Student: The target is a bacterial NAD-dependent epimerase/dehydratase domain-containing protein.

Its sequence is: MLLEEMAAGTVEALIGRAPEFYGPGKTKSWSNVLVFDRIRAGKRPFVPVSASTRRSLIWTPDAGRALALLGNTPDAFGQTWHLPIDQNRLTYRQMIEIASQVTDRKIRYTVLPRAAFVAGARFVPALREANELLPRYRGDNLFDTSRFAERFPDFRVTSYRRGIEEILTQS

The starting nanobody, numbered sequentially along its chain, is: QVQLQESGGGLVQAGGSLRLSCAASGNIFDIIAMGWYRQAPGKEREFVAGIDHFSTGYADSVKGRFTISRDNAKNTVYLQMNSLKPEDTAVYYCAAYLLPSLRLYWGQGTQVTVSS

In silico complex, binder last:
């Protein structure tokens, strides 16, 4: 990230780490491609690996706001930050139930097994990288952002419900 | 459930260029990646280039010479092939990777012949 280079005068850097993104518009993430964008289009969502483990997702606009804040905060440099997320983590089953409520539709989904993504990695460039991350989908993804929250207590994150509502009601 | 129509093959001299096209129709929303394989006589079908929602990828033998791109409005992918060599001679197949089967679906192929 550019901020990392700006801070690295003595090998100290500003590093922002994020879990998987989700967001409005054409957000480029597997959660958007497989789940949220399909629901918005009236198509059956495909849940990667497990619908019953909790996920940590970062709202793309919140990530942008957080990076801007860190970049304008001189004492943030020389450190690693986990960018802020809604800590009320949900499973994909729970996120799809929210989507059902928002759209007033019953939404059936299909869980895609890990083996299917391994087979696709030979052809799909992005799946090569994702295959190294697939074992993480079998367990809860507990991305800790408490340090950011302690430093910036007034920073408000978008809740998962609000983010899902925005994806599904945008035109 | 998806149809793939290739075009743009032909005969070209070494050092020349061709552009292949692959138009997708049918259940295109389930396509998560498209791309190209090729098969020379007596050889196994090999990956050439792929494009998904996030990125592109190339076989080492074509990097820097071939470029894959996509026109989402036309549901068409292109393979721009520059600096062609005789060893690029093959039948080029468009392929699509679809949900939920997670299998490759193939076009009929288009012949590319590079003469020295």
């Amino acid at each position: 990230m550019l901020l990392e280079e700006m801070a690295a005068g003595t090998v100290e850097a500003l590093i922002g780490r994020a879990p998987e993104f989700y967001g409005p518009g054409k957000t480029k993430s597997w959660s958007n491609v497989l789940v949220f964008d399909r629901i918005r289009a009236g198509k059956r969502p495909f849940v990667p690996v497990s619908a019953s483990t909790r996920r940590s997702l970062i709202w793309t606009p919140d990530a942008g706001r957080a990076l801007a804040l860190l970049g304008n905060t001189p004492d943030a440099f020389g450190q690693t930050w986990h960018l802020p997320i809604d800590q009320n983590r949900l499973t994909y089953r729970q996120m799809i139930e929210i989507a059902s409520q928002v759209t007033d539709r019953k939404i059936r989904y299909t869980v895609l097994p890990r083996a299917a993504f391994v087979a696709g990695a030979r052809f799909v460039p992005a799946l090569r990288e994702a295959n190294e991350l697939l074992p993480r989908y079998r367990g809860d993804n507990l991305f800790d952002t408490s340090r950011f929250a302690e430093r910036f207590p007034d920073f408000r994150v978008t809740s998962y419900r609000r983010g899902i509502e925005e994806i599904l009601t945008q035109s | 459930q998806v149809q793939l129509q290739e075009s743009g093959g032909g005969l070209v001299q070494a050092g020349g260029s061709l552009r292949l096209s692959c138009a997708a129709s049918g259940n295109i929303f389930d396509i998560i990646a498209m791309g190209w394989y090729r098969q020379a006589p007596g050889k196994e079908r090999e990956f050439v280039a792929g494009i998904d929602h996030f990125s592109t990828g190339y076989a080492d033998s074509v990097k820097g010479r071939f470029t894959i791109s996509r026109d989402n409005a036309k549901n068409t992918v292109y393979l721009q092939m520059n600096s062609l060599k005789p060893e690029d001679t093959a039948v080029y197949y468009c392929a699509a990777y679809l949900l939920p089967s997670l299998r490759l679906y193939w076009g009929q192929g288009t012949q590319v012949t590079v003469s020295s």

All the structures and binding outcomes we discuss are computed predictions, not measurements.

What's the binding verdict on the first round, D52E with G57R?

Tutor: Unfavorable: much weaker predicted binding. In the binder's CDR2, Asp52 rests against target Val124 and Pro125 and hydrogen-bonds to the backbone of Ala126, while binder Gly57 grazes that proline. The variant has no reliable pose. Longer side chains may crowd this spot, but either substitution could be responsible. The starting sequence remains the working design.

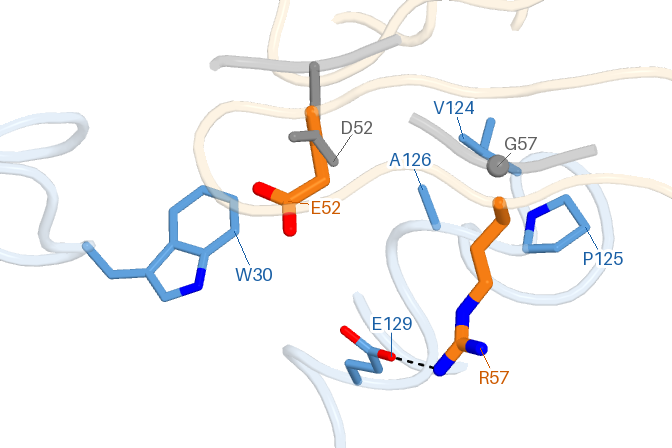
D52E and G57R near target Val124, Pro125 and Ala126, with old side chains gray, new ones orange and target residues blue. Dashes in these pictures mark polar contacts in a single prediction; the discussion ignores those that don't recur across predictions.

Student: Do D52E and P100G push affinity up or down?

Tutor: Far down, in the prediction, so both are dropped. Binder Pro100, in CDR3, lies against target Phe46. Glycine removes that ring and probably loosens the loop, and no dependable complex emerges. D52E features in both setbacks, which makes it suspect without isolating it.

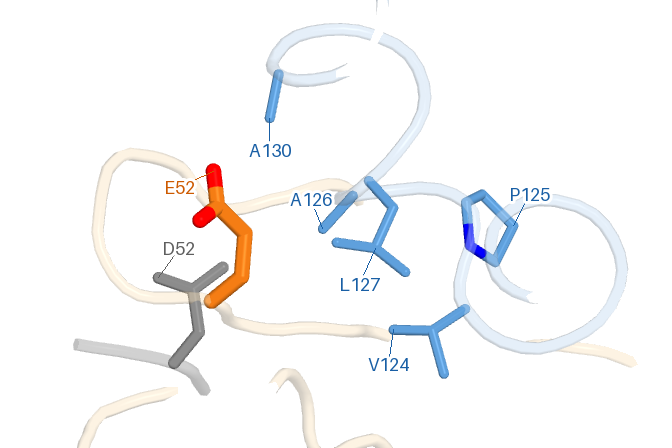
D52E beside target Val124, Pro125 and Ala126.

Student: Are L99K and L102D likely to hurt the interaction?

Tutor: Yes, they are predicted to hurt it badly, and neither stays. Binder Leu99 meets target Phe46, and binder Leu102 meets target Ala116. The variant cannot be placed with confidence, plausibly because charged groups pay to shed water and gain little from nonpolar partners.

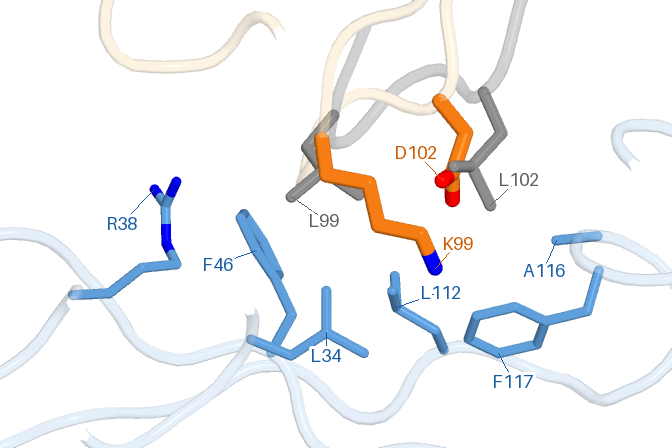
L99K and L102D laid onto the earlier pose, near target Phe46, Leu112 and Ala116.

Student: What's the verdict on Y97F with L102G?

Tutor: Favorable: stronger predicted binding, and both enter the working design. Binder Tyr97 hydrogen-bonds to the target backbone at Ala116 and Gly120. Phenylalanine gives up those bonds but still contacts target Gly120, Phe123 and Val124, and adds Ala119. Binder Gly102 only skims this helix. Elsewhere, binder Leu99 gains target Leu112 and Phe117, and binder Phe29 gains a backbone hydrogen bond with target Arg38. Trimming may let CDR3 settle better, though the credit can't be divided.

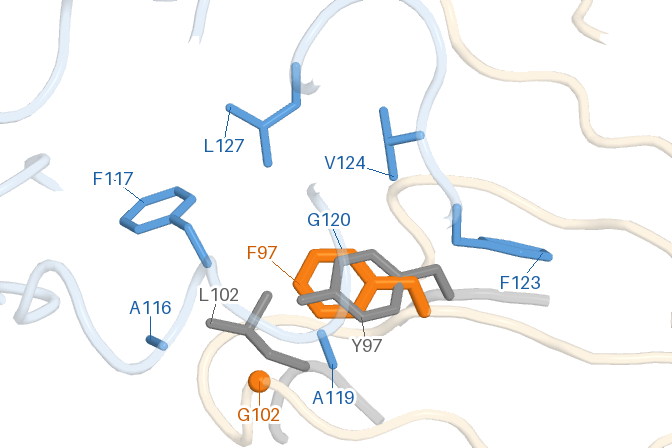
Y97F and L102G by target Ala116, Ala119, Gly120 and Phe123.

Student: Which way do F29L and F97L move affinity?

Tutor: Sharply down, as modelled, so both phenylalanines stay. Binder Phe29 leans on target Lys43, and binder Phe97 covers the helix around target Gly120. Leucine is hydrophobic too, yet the pose becomes uncertain, suggesting that at least one site needs a broad, flat ring.

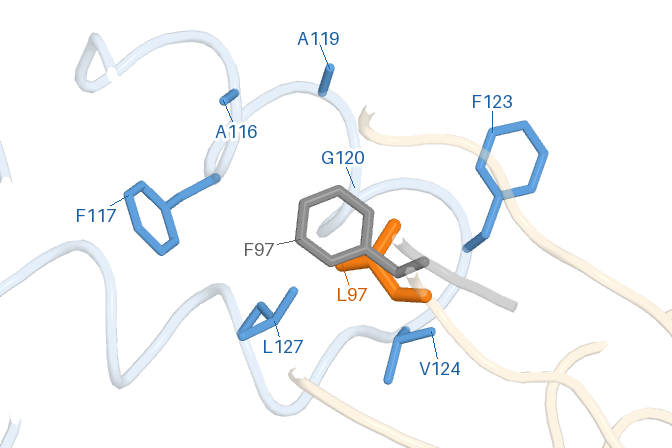
F97L facing target Ala119, Gly120, Phe123 and Val124.

Student: Would D30R and P100V harm binding?

Tutor: Yes, severe harm is expected, and the working design stands. Binder Asp30 forms a salt bridge with target Arg38, so arginine would bring like charges together. Valine also replaces the binder's rigid proline against target Phe46. Repulsion is a reasonable guess, but there is no trustworthy pose to check it against.

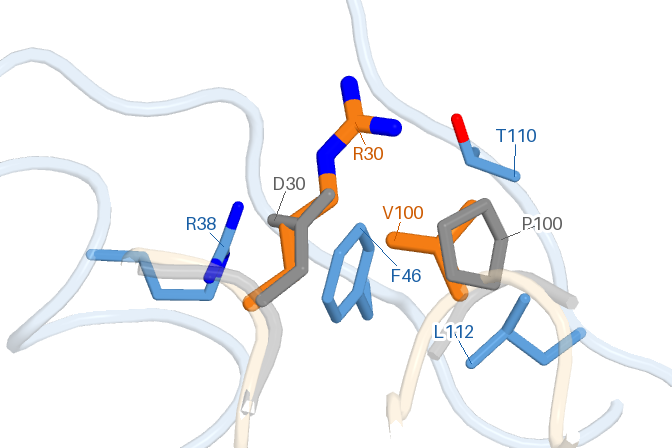
D30R and P100V overlaid on the earlier pose, with target Arg38 and Phe46.

Student: How does the round with D52Y and F54M come out?

Tutor: Unfavorably: computed binding is far weaker, and neither is kept. Binder Phe54 spans target Lys28, Ser29, Trp30, Val33 and Ala126, bridging two stretches of the chain. Methionine lacks its aromatic face, and tyrosine may be too bulky to reproduce binder Asp52's hydrogen bond. The variant finds no convincing position.

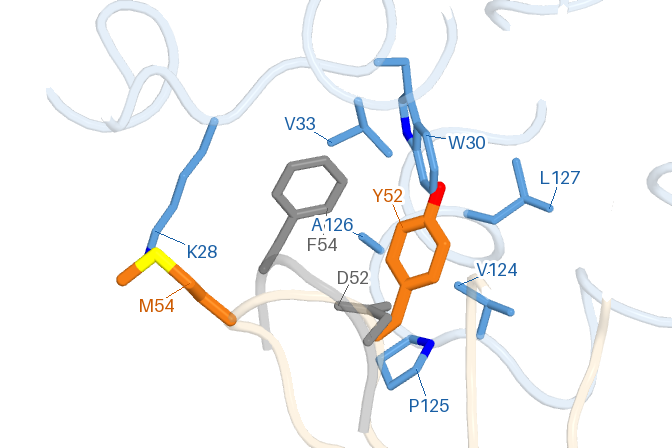
D52Y and F54M on the earlier pose, near target Trp30, Val33 and Ala126.

Student: I'd welcome your opinion on whether G35N and H53P push affinity up or down.

Tutor: Up, by prediction, and both are carried forward. Binder Gly35 hardly reaches target Phe123, whereas asparagine hydrogen-bonds to its backbone. Binder Pro53 keeps the histidine's contact with target Val33 and may stiffen CDR2. Either could explain the gain. Binder Phe97 also picks up target Leu127, while the binder's framework residues Tyr37 and Phe47 leave target Phe123, and binder Leu99 leaves target Phe117.

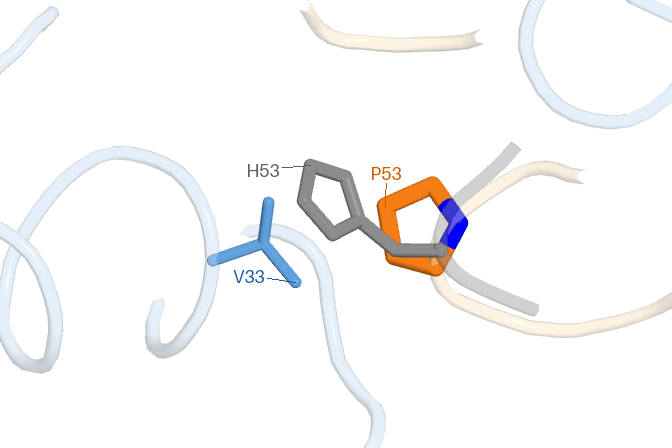
H53P next to target Val33.

Student: Is D30E with G102F likely to hurt?

Tutor: Yes, the predicted loss is large, so both are discarded. Binder Glu30 keeps the negative charge but loses the salt bridge, merely brushing target Arg38. Binder Phe102 reaches target Ala116, Gly120 and Leu127, while binder Phe97 trades Leu127 for target Phe123, and binder Ile32 loses target Trp30. The acid's length may matter, or the new ring may shift the binder. Added contacts need not mean a better fit.

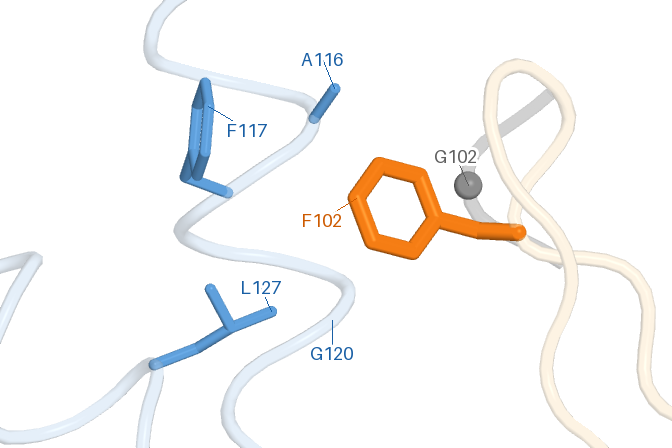
G102F against target Ala116, Gly120 and Leu127.

Student: What's the verdict on D52N and L104V?

Tutor: Unfavorable: much weaker modelled binding, so neither is adopted. Asparagine keeps roughly the shape of binder Asp52 but lacks its charge, which may weaken the hydrogen bond to target Ala126. Valine has less reach than binder Leu104, which touches target Phe123. With the pose unresolved, either explanation remains open.

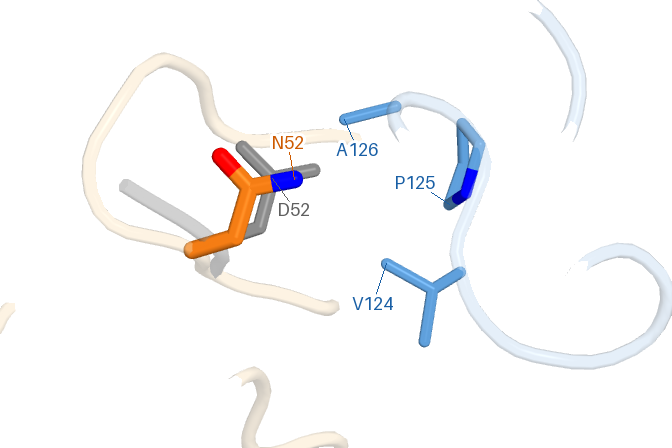
D52N placed on the earlier pose, beside target Val124, Pro125 and Ala126.

Student: Do I28T and L98M raise or lower affinity?

Tutor: They raise predicted affinity and join the working design. Neither binder position makes a steady target contact, before or after. Binder Phe29 gains target Ala41, and binder Phe97 exchanges target Leu127 for Phe123, but the contacts don't really explain the improvement.

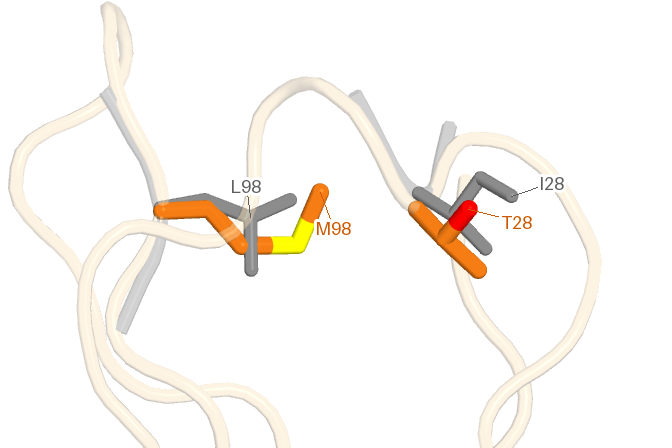
I28T and L98M, with no target residue close enough to draw.

Student: Could you tell me whether A33L and L99I are likely to hurt?

Tutor: Yes, greatly, according to the prediction, so both are left behind. Binder Ala33 sits against target Val124, where leucine may not fit. Binder Leu99 contacts target Phe46 and Leu112, and isoleucine branches closer to the backbone. No clear pose emerges, but since both substitutions stay nonpolar, shape is the likelier problem.

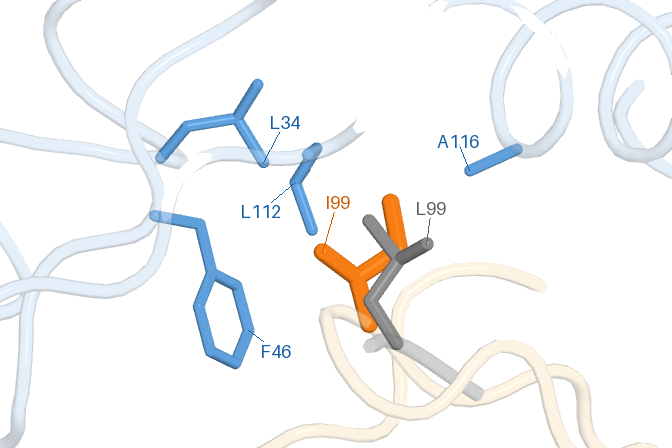
L99I superimposed on the earlier pose, near target Phe46 and Leu112.

Student: And the verdict on S55F with L99R?

Tutor: Unfavorable: far weaker expected binding, leaving the working design unchanged. Binder Ser55 only grazes target Pro125 and Ala126, which doesn't guarantee room for a ring. Arginine would bring a charge to the nonpolar patch beneath binder Leu99. Both are inferences, as the variant's placement is uncertain.

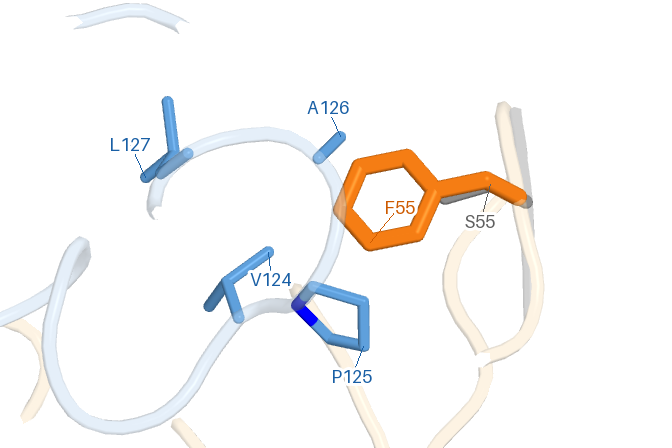
S55F laid onto the earlier pose, by target Pro125 and Ala126.

Student: Does affinity go up or down with I32P and G57L?

Tutor: Predicted affinity goes steeply down, and the pair is dropped. Binder Ile32 rests on target Trp30, and proline could distort CDR1 there. Binder Gly57, near target Pro125, is again enlarged in a variant with no reliable pose, though it never changes alone.

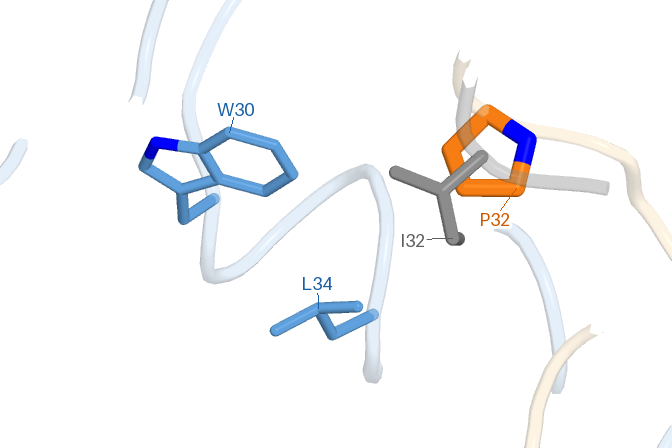
I32P on the earlier pose, with target Trp30 and Leu34.

Student: Would F54M and L104F damage the interaction?

Tutor: Yes, the computed damage is large, so neither stays. Binder Met54 retains target Lys28, Ser29 and Trp30 but loses Val33 and Ala126. Binder Phe104 still meets target Phe123, while binder Phe97 moves from that residue to target Leu127. The lost bridging fits both rounds containing F54M, although the larger residue at binder position 104 may contribute.

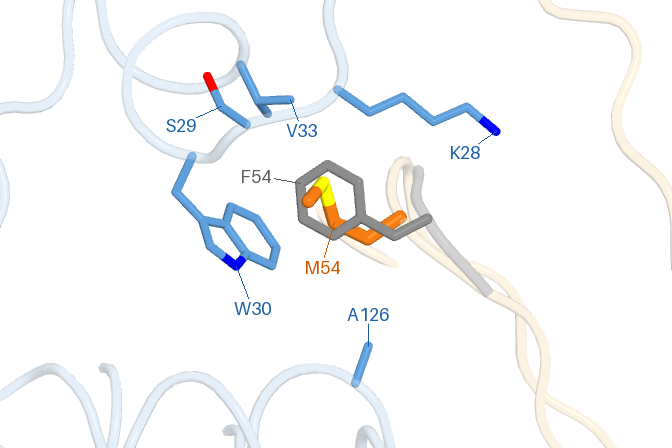
F54M among target Lys28, Ser29, Trp30, Val33 and Ala126.

Student: What's the binding verdict on D52W and P53I?

Tutor: Unfavorable: much weaker in the prediction, so both are rejected. Tryptophan puts a large ring system where binder Asp52 bonds to the backbone of target Ala126, and isoleucine removes the binder's proline constraint beside target Val33. The pose is unresolved, as in every round that replaces Asp52.

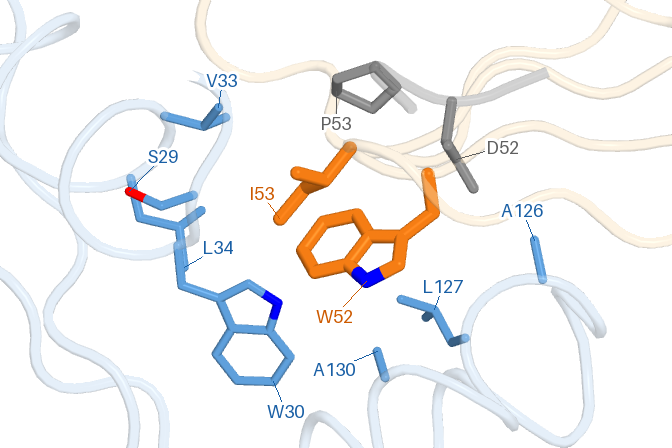
D52W and P53I near target Trp30, Val33 and Ala126.

Student: Which way do F29R and L99K push affinity?

Tutor: Far down, as computed, and neither is kept. Binder Phe29 lies against target Ala41 and Lys43 and bonds with Arg38, so arginine would face positive neighbors. Lysine again puts charge by target Phe46 and Leu112. Either mismatch might explain why no dependable complex appears.

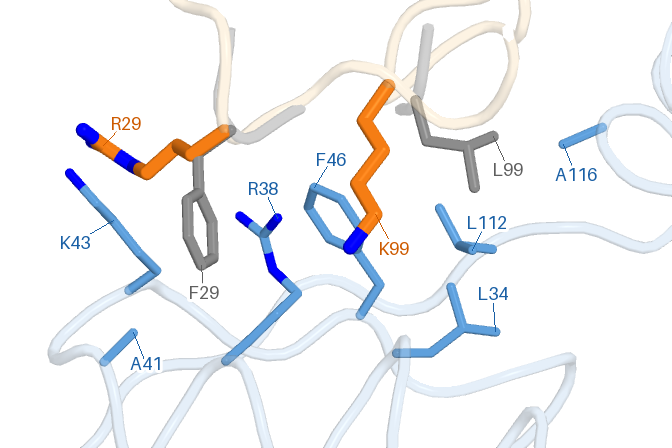
F29R and L99K overlaid on the earlier pose, near target Arg38, Lys43, Phe46 and Leu112.

Student: Which design comes out best overall?

Tutor: The working design carrying I28T, G35N, H53P, Y97F, L98M and L102G. It is predicted to bind far better than the start, with moderate confidence in its interface.

Its sequence is: QVQLQESGGGLVQAGGSLRLSCAASGNTFDIIAMNWYRQAPGKEREFVAGIDPFSTGYADSVKGRFTISRDNAKNTVYLQMNSLKPEDTAVYYCAAFMLPSGRLYWGQGTQVTVSS

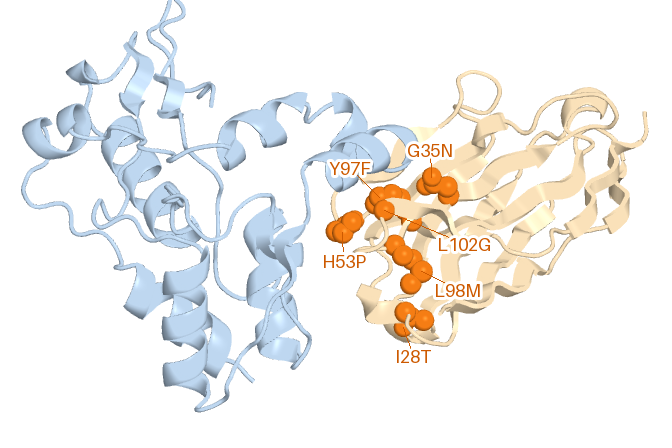
The whole final complex, with the target pale blue, the binder pale orange and side chains that differ from the start as orange spheres.

Student: So what does this target want from a binder?

Tutor: The predictions favor closely fitted nonpolar side chains. Binder Phe97, Leu104 and the small Ala33 cover the target stretch from Ala119 to Val124. Binder Leu99 and Pro100 meet target Phe46, while binder Ile32, Pro53 and the aromatic Phe54 gather around target Trp30 and Val33. Binder Phe29 lies by target Ala41 and Lys43.

They also favor short polar side chains as anchors: binder Asp30 pairs with target Arg38, and binder Asn35 and Asp52 bond to the target backbone at Phe123 and Ala126, respectively.

On the binder, they argue against replacing Asp30, Asp52 or the phenylalanines at 29, 54 and 97, putting charge at 99, or adding bulk at 33, 55, 57 or 102. Because every round pairs two substitutions, the firmest lessons are the repeated ones: keep Asp52, Leu99, Asp30 and Phe54.